An arginine sits beside a leucine at the end of a helix in ribosomal RNA large subunit methyltransferase H, putting a positive charge next to a largely hydrophobic patch. A nanobody is modelled against this site, and each candidate makes one edit to the working design, the best version so far. The structures are predicted, and every change in binding is computed rather than measured.

Target sequence: MQINIYSIAKKDAKYQALLEELCMQCKQFGVEIKILNLLPQAVLKAQKISSAKAQQSYTQTFLPYIALPTALNLILHPTGHNYDSQSFAKLIESQHIVQFFIGGAFGFEESFVRLGKSVSLSAMTFNHKIAKLVLCEQIYRALSILHSHPYHK

Starting nanobody: QVQLVESGGGMVQPGGSLRLSCAASGFTISKYFLSWVRRAPGKGPEWVSTIFSEDGTTYYADSVKGRFTISRDNAKNTLYLQMNSLKPEDTALYYCARFPNSELDDNPFAYWGQGTQVTVSS

Residues are numbered sequentially along each chain, not by an antibody scheme.

## Isoleucine at 99

What does F99I do in the binder's CDR3 loop?

Prediction: Little changes, and Phe99 stays. Isoleucine covers target Ala67 and Leu115 as the ring does, suggesting that aromaticity is optional here. Binder Val37 and Ala110 also reach target Leu68 and Pro69, without evident benefit.

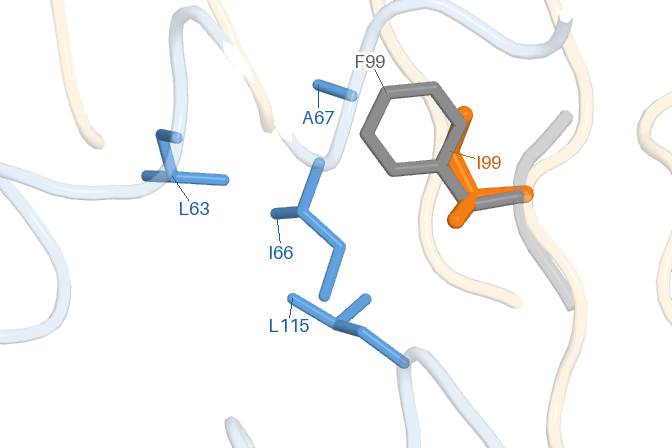
F99I, with the old side chain gray, the new one orange and target residues, including Ala67 and Leu115, blue. Only one of the repeated predictions is pictured each time, with dashes for its possible hydrogen bonds; the text goes by what most predictions agree on, which may be fewer bonds.

## Glutamine at 59

How does Y59Q fare in CDR2?

Prediction: A large loss, so the edit is dropped. Binder Tyr59 lies against target Thr59, Gln60 and Leu63 and hydrogen-bonds to Glu109. With glutamine, the nanobody has no reliable placement, perhaps because a flexible amide cannot replace the broad ring.

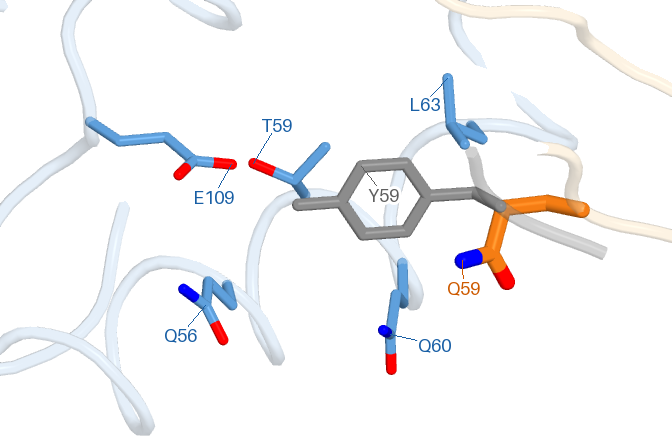
Y59Q beside target Thr59, Gln60, Leu63 and Glu109.

## Tyrosine at 52

What if F52Y adds a hydroxyl in CDR2?

Prediction: The candidate comes out level, and Phe52 remains. Tyrosine keeps target Ser111 but gives up Thr59 and Leu63. New contacts may compensate: binder Phe99 meets target Leu63 and Ile66, and binder Pro100 settles against target Leu115.

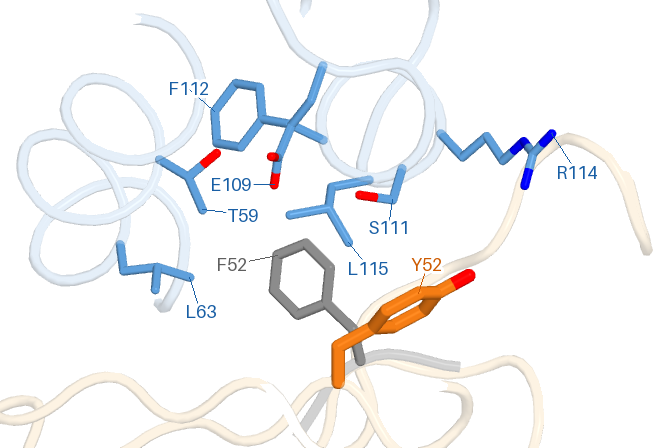
F52Y with target Thr59, Leu63 and Ser111.

## Threonine at 59

How does the CDR2 edit Y59T compare?

Prediction: It falls far behind and is discarded. Again, no dependable binding arrangement emerges. Threonine is probably too short to cover tyrosine's patch or reach target Glu109, and neither polar replacement supplies a ring.

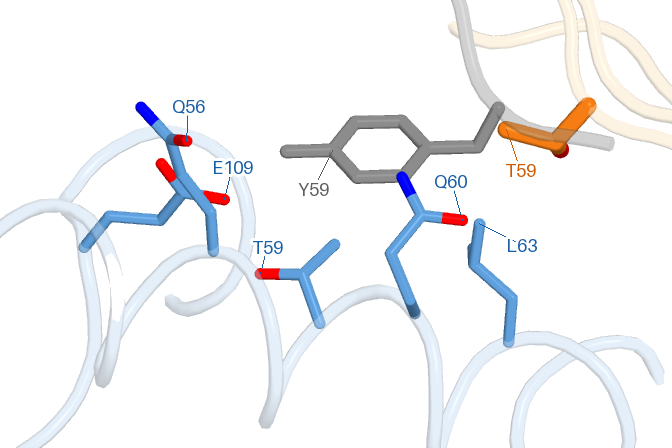
Y59T near target Thr59, Gln60, Leu63 and Glu109.

## Glutamine at 101

What follows when N101Q lengthens a CDR3 side chain?

Prediction: No real change, so Asn101 stays. Either amide only grazes target Arg114, and binder Phe52 slips off target Leu63 at no apparent cost.

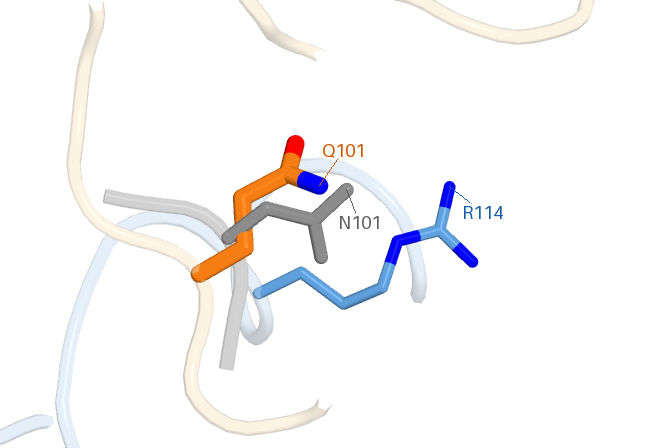
N101Q next to target Arg114.

## Tyrosine at 100

What does P100Y do in CDR3?

Prediction: A gain, and this becomes the working design. Proline only brushes target Arg114 and Leu115, whereas tyrosine lies along Leu115, Gly116 and Lys117. That wider coverage plausibly explains the result. Binder Phe99 also gains target Leu63 and binder Pro108 gains target Lys117, while binder Phe33 and Phe52 lose target Arg114 and Leu63, respectively.

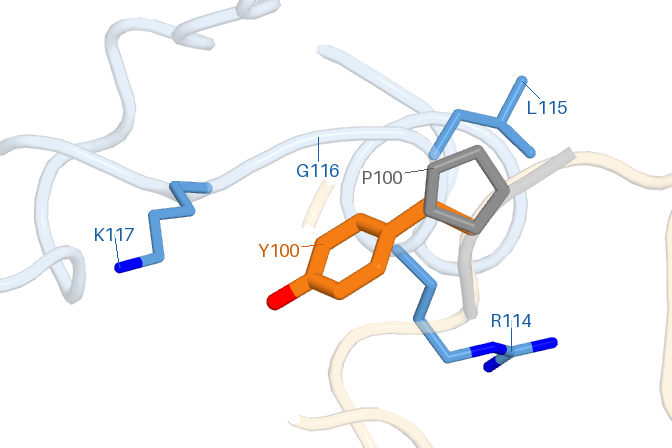
P100Y alongside target Leu115, Gly116 and Lys117.

## Tryptophan at 50

What happens when T50W enlarges a CDR2 residue?

Prediction: The candidate comes out behind, and Thr50 stays. Threonine touches target Leu63, and tryptophan adds Ala67 and Leu115. Binder Phe33 and Phe52 recover their lost contacts, but binder Phe99 loses target Leu63 and Leu115, and binder Pro45 loses target Leu68. The bulky ring may be crowding out a neighbor.

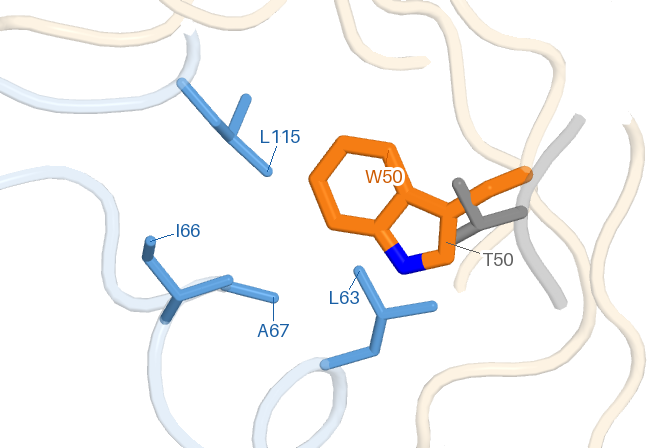
T50W among target Leu63, Ala67 and Leu115.

## Tyrosine at 33

How does F33Y play out in CDR1?

Prediction: Roughly a tie, leaving Phe33 in place. Either ring rests on target Ser111 and Leu115, and the hydroxyl finds no new partner.

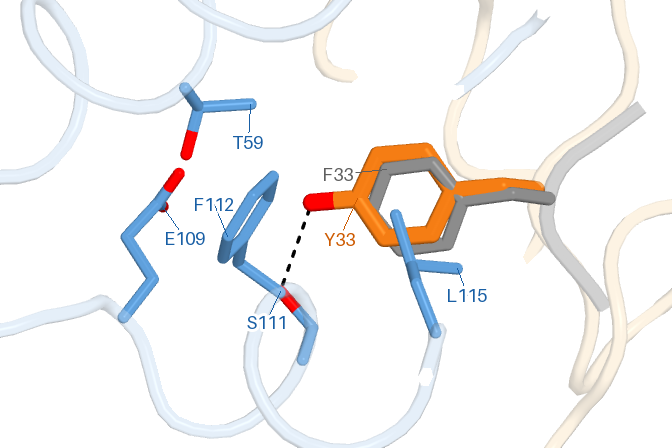
F33Y with target Ser111 and Leu115.

## Glutamate at 50

What if T50E puts a charge into CDR2?

Prediction: A large loss, and the edit is set aside. The nanobody adopts a different pose, with position 50 leaving target Leu63 to touch Pro40 and Gln41 and hydrogen-bond to the backbone of Gln41 and Ala42. Burying a carboxylate against leucine is probably too costly for the original arrangement.

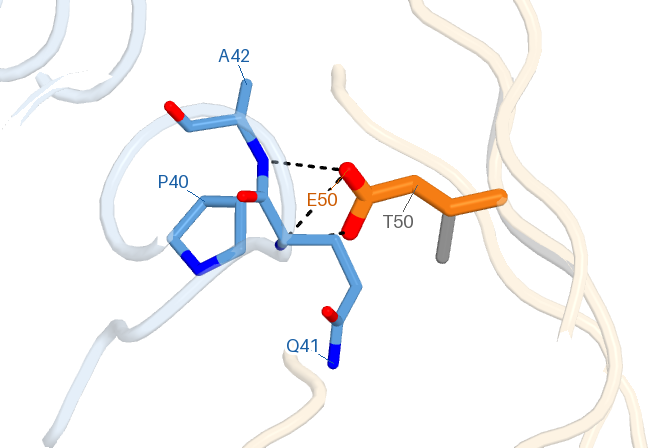
T50E near target Pro40, Gln41 and Ala42, with the old binder laid onto the new pose.

## Tryptophan at 99

How does F99W fare in CDR3?

Prediction: It trails the working design and is dropped. Tryptophan keeps target Ala67 and Leu115 but loses Leu63, and binder Pro45 leaves target Leu68. Since isoleucine is tolerated here, excess bulk is a likely cause.

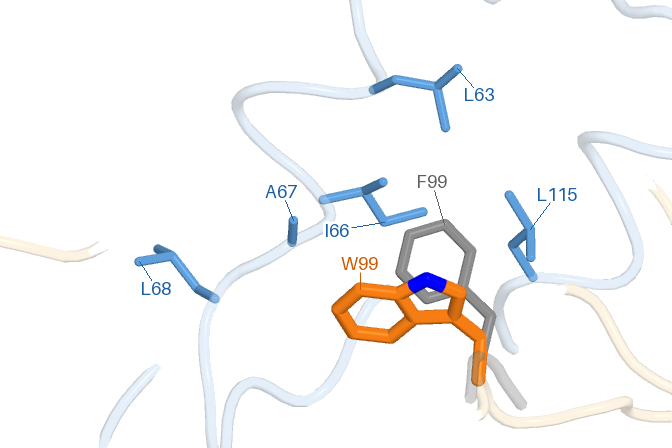
F99W beside target Leu63, Ala67 and Leu115.

## Arginine at 109

What comes of F109R in CDR3?

Prediction: This candidate comes out ahead, and the edit joins P100Y in the working design. Phenylalanine touches target Ala71 and Leu72, while arginine has no lasting target contact. Binder Phe33 regains target Arg114, and target Leu63 trades binder Phe99 for Phe52. These shifts do not clearly explain the predicted gain.

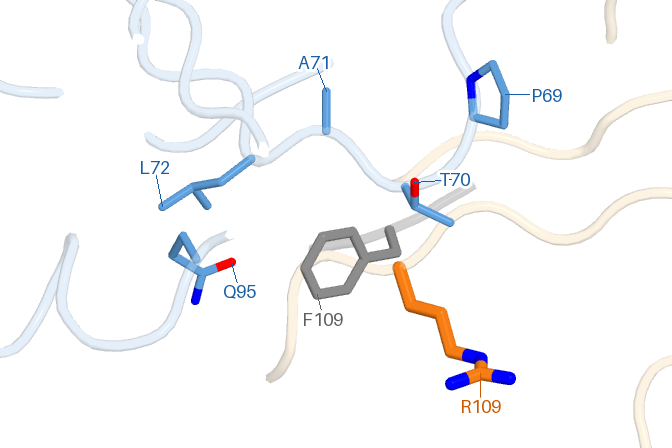
F109R near target Ala71 and Leu72.

## Leucine at 99

Where does the CDR3 edit F99L land?

Prediction: It brings a gain and is carried forward. In the working design, Phe99 rests only on target Ala67, whereas leucine also reaches Leu115. Binder Phe52 and Tyr100 close in on that same target leucine, so a compact side chain may let the cluster fit more snugly. Isoleucine's tie could reflect its different branching or the earlier design around it.

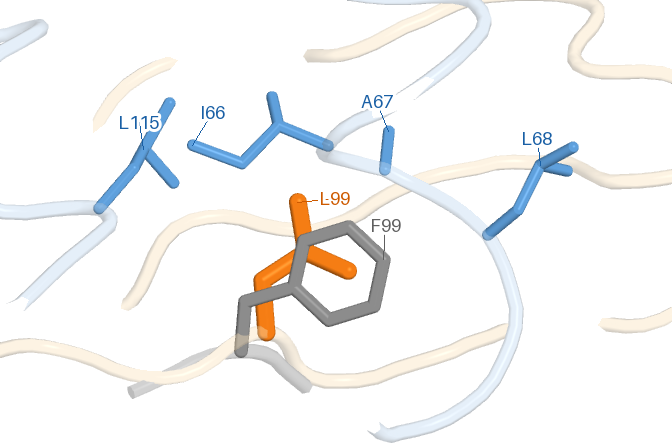
F99L with target Ala67 and Leu115.

## Alanine at 57

What does T57A change in CDR2?

Prediction: Next to nothing, and Thr57 is retained. Neither residue holds a steady contact with the target.

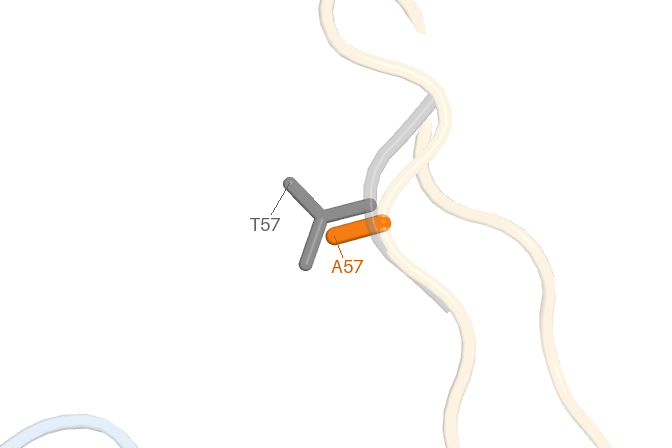
T57A, with no target residue close enough to draw.

## Valine at 33

How does F33V compare in CDR1?

Prediction: The result is about even, and Phe33 stays. The ring touches target Ser111, Arg114 and Leu115, while valine keeps only Leu115. That hydrophobic contact, shared by tyrosine too, may be enough here.

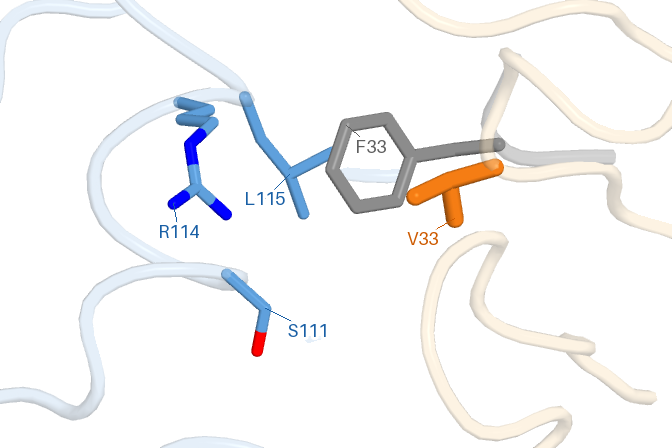
F33V beside target Ser111, Arg114 and Leu115.

## Glycine at 54

What if E54G removes a CDR2 charge?

Prediction: No clear difference, so Glu54 remains. Neither glutamate nor glycine engages the target consistently here.

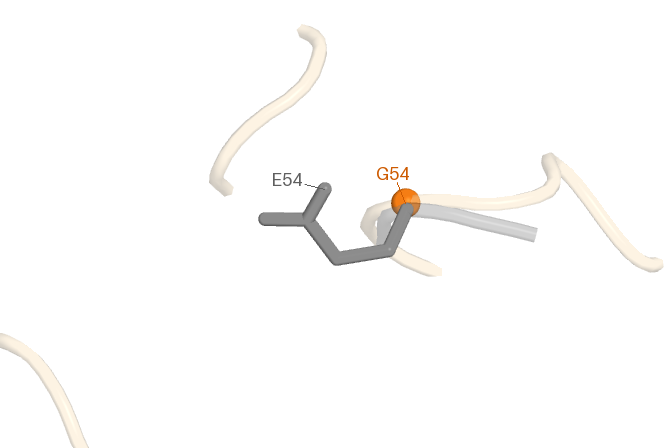
E54G, with no target residue near enough to show.

## Glycine at 103

What if E103G removes a CDR3 charge?

Prediction: The candidate draws level and is not adopted. Binder Glu103 lies against target Arg114 and forms a salt bridge with it, and glycine loses all of this. The contacts don't explain the tie, though salt bridges exposed to water often contribute little.

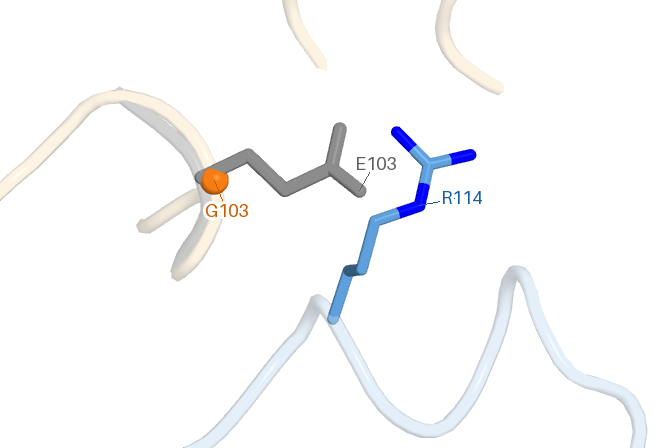
E103G next to target Arg114.

## The resulting design

The best design combines P100Y, F109R and F99L. It comes out far ahead of the start in the prediction, with a confidently modelled interface.

Final nanobody: QVQLVESGGGMVQPGGSLRLSCAASGFTISKYFLSWVRRAPGKGPEWVSTIFSEDGTTYYADSVKGRFTISRDNAKNTLYLQMNSLKPEDTALYYCARLYNSELDDNPRAYWGQGTQVTVSS

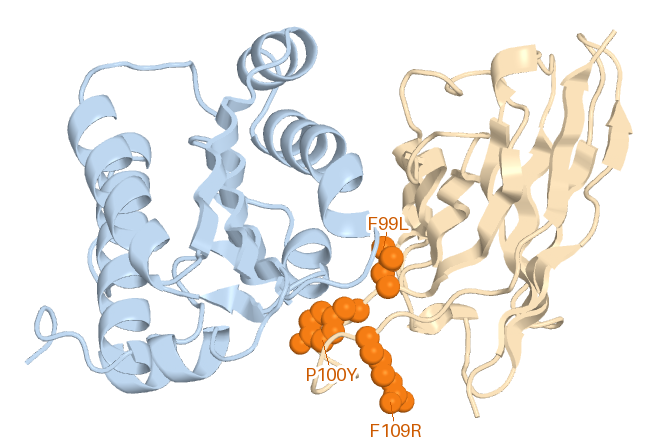
The final complex, with the target pale blue, the binder pale orange and the edited side chains as orange spheres.

## What this target wants

The predictions favor closely fitted hydrophobic side chains around target Leu63, Ala67 and Leu115, supplied by binder Phe33, Trp47, Phe52 and Leu99. They also favor tyrosine at binder position 59, where it reaches target Glu109, and at 100, where it covers target Leu115 through Lys117. Arginine is preferred to phenylalanine at binder position 109, for unclear reasons.

On the binder, the edits to avoid are glutamine or threonine at 59, tryptophan at 99, and tryptophan or glutamate in place of the small, neutral Thr50. Positions 33, 52, 54, 57, 101 and 103 accept the replacements tried with little change in predicted binding, even when a salt bridge disappears.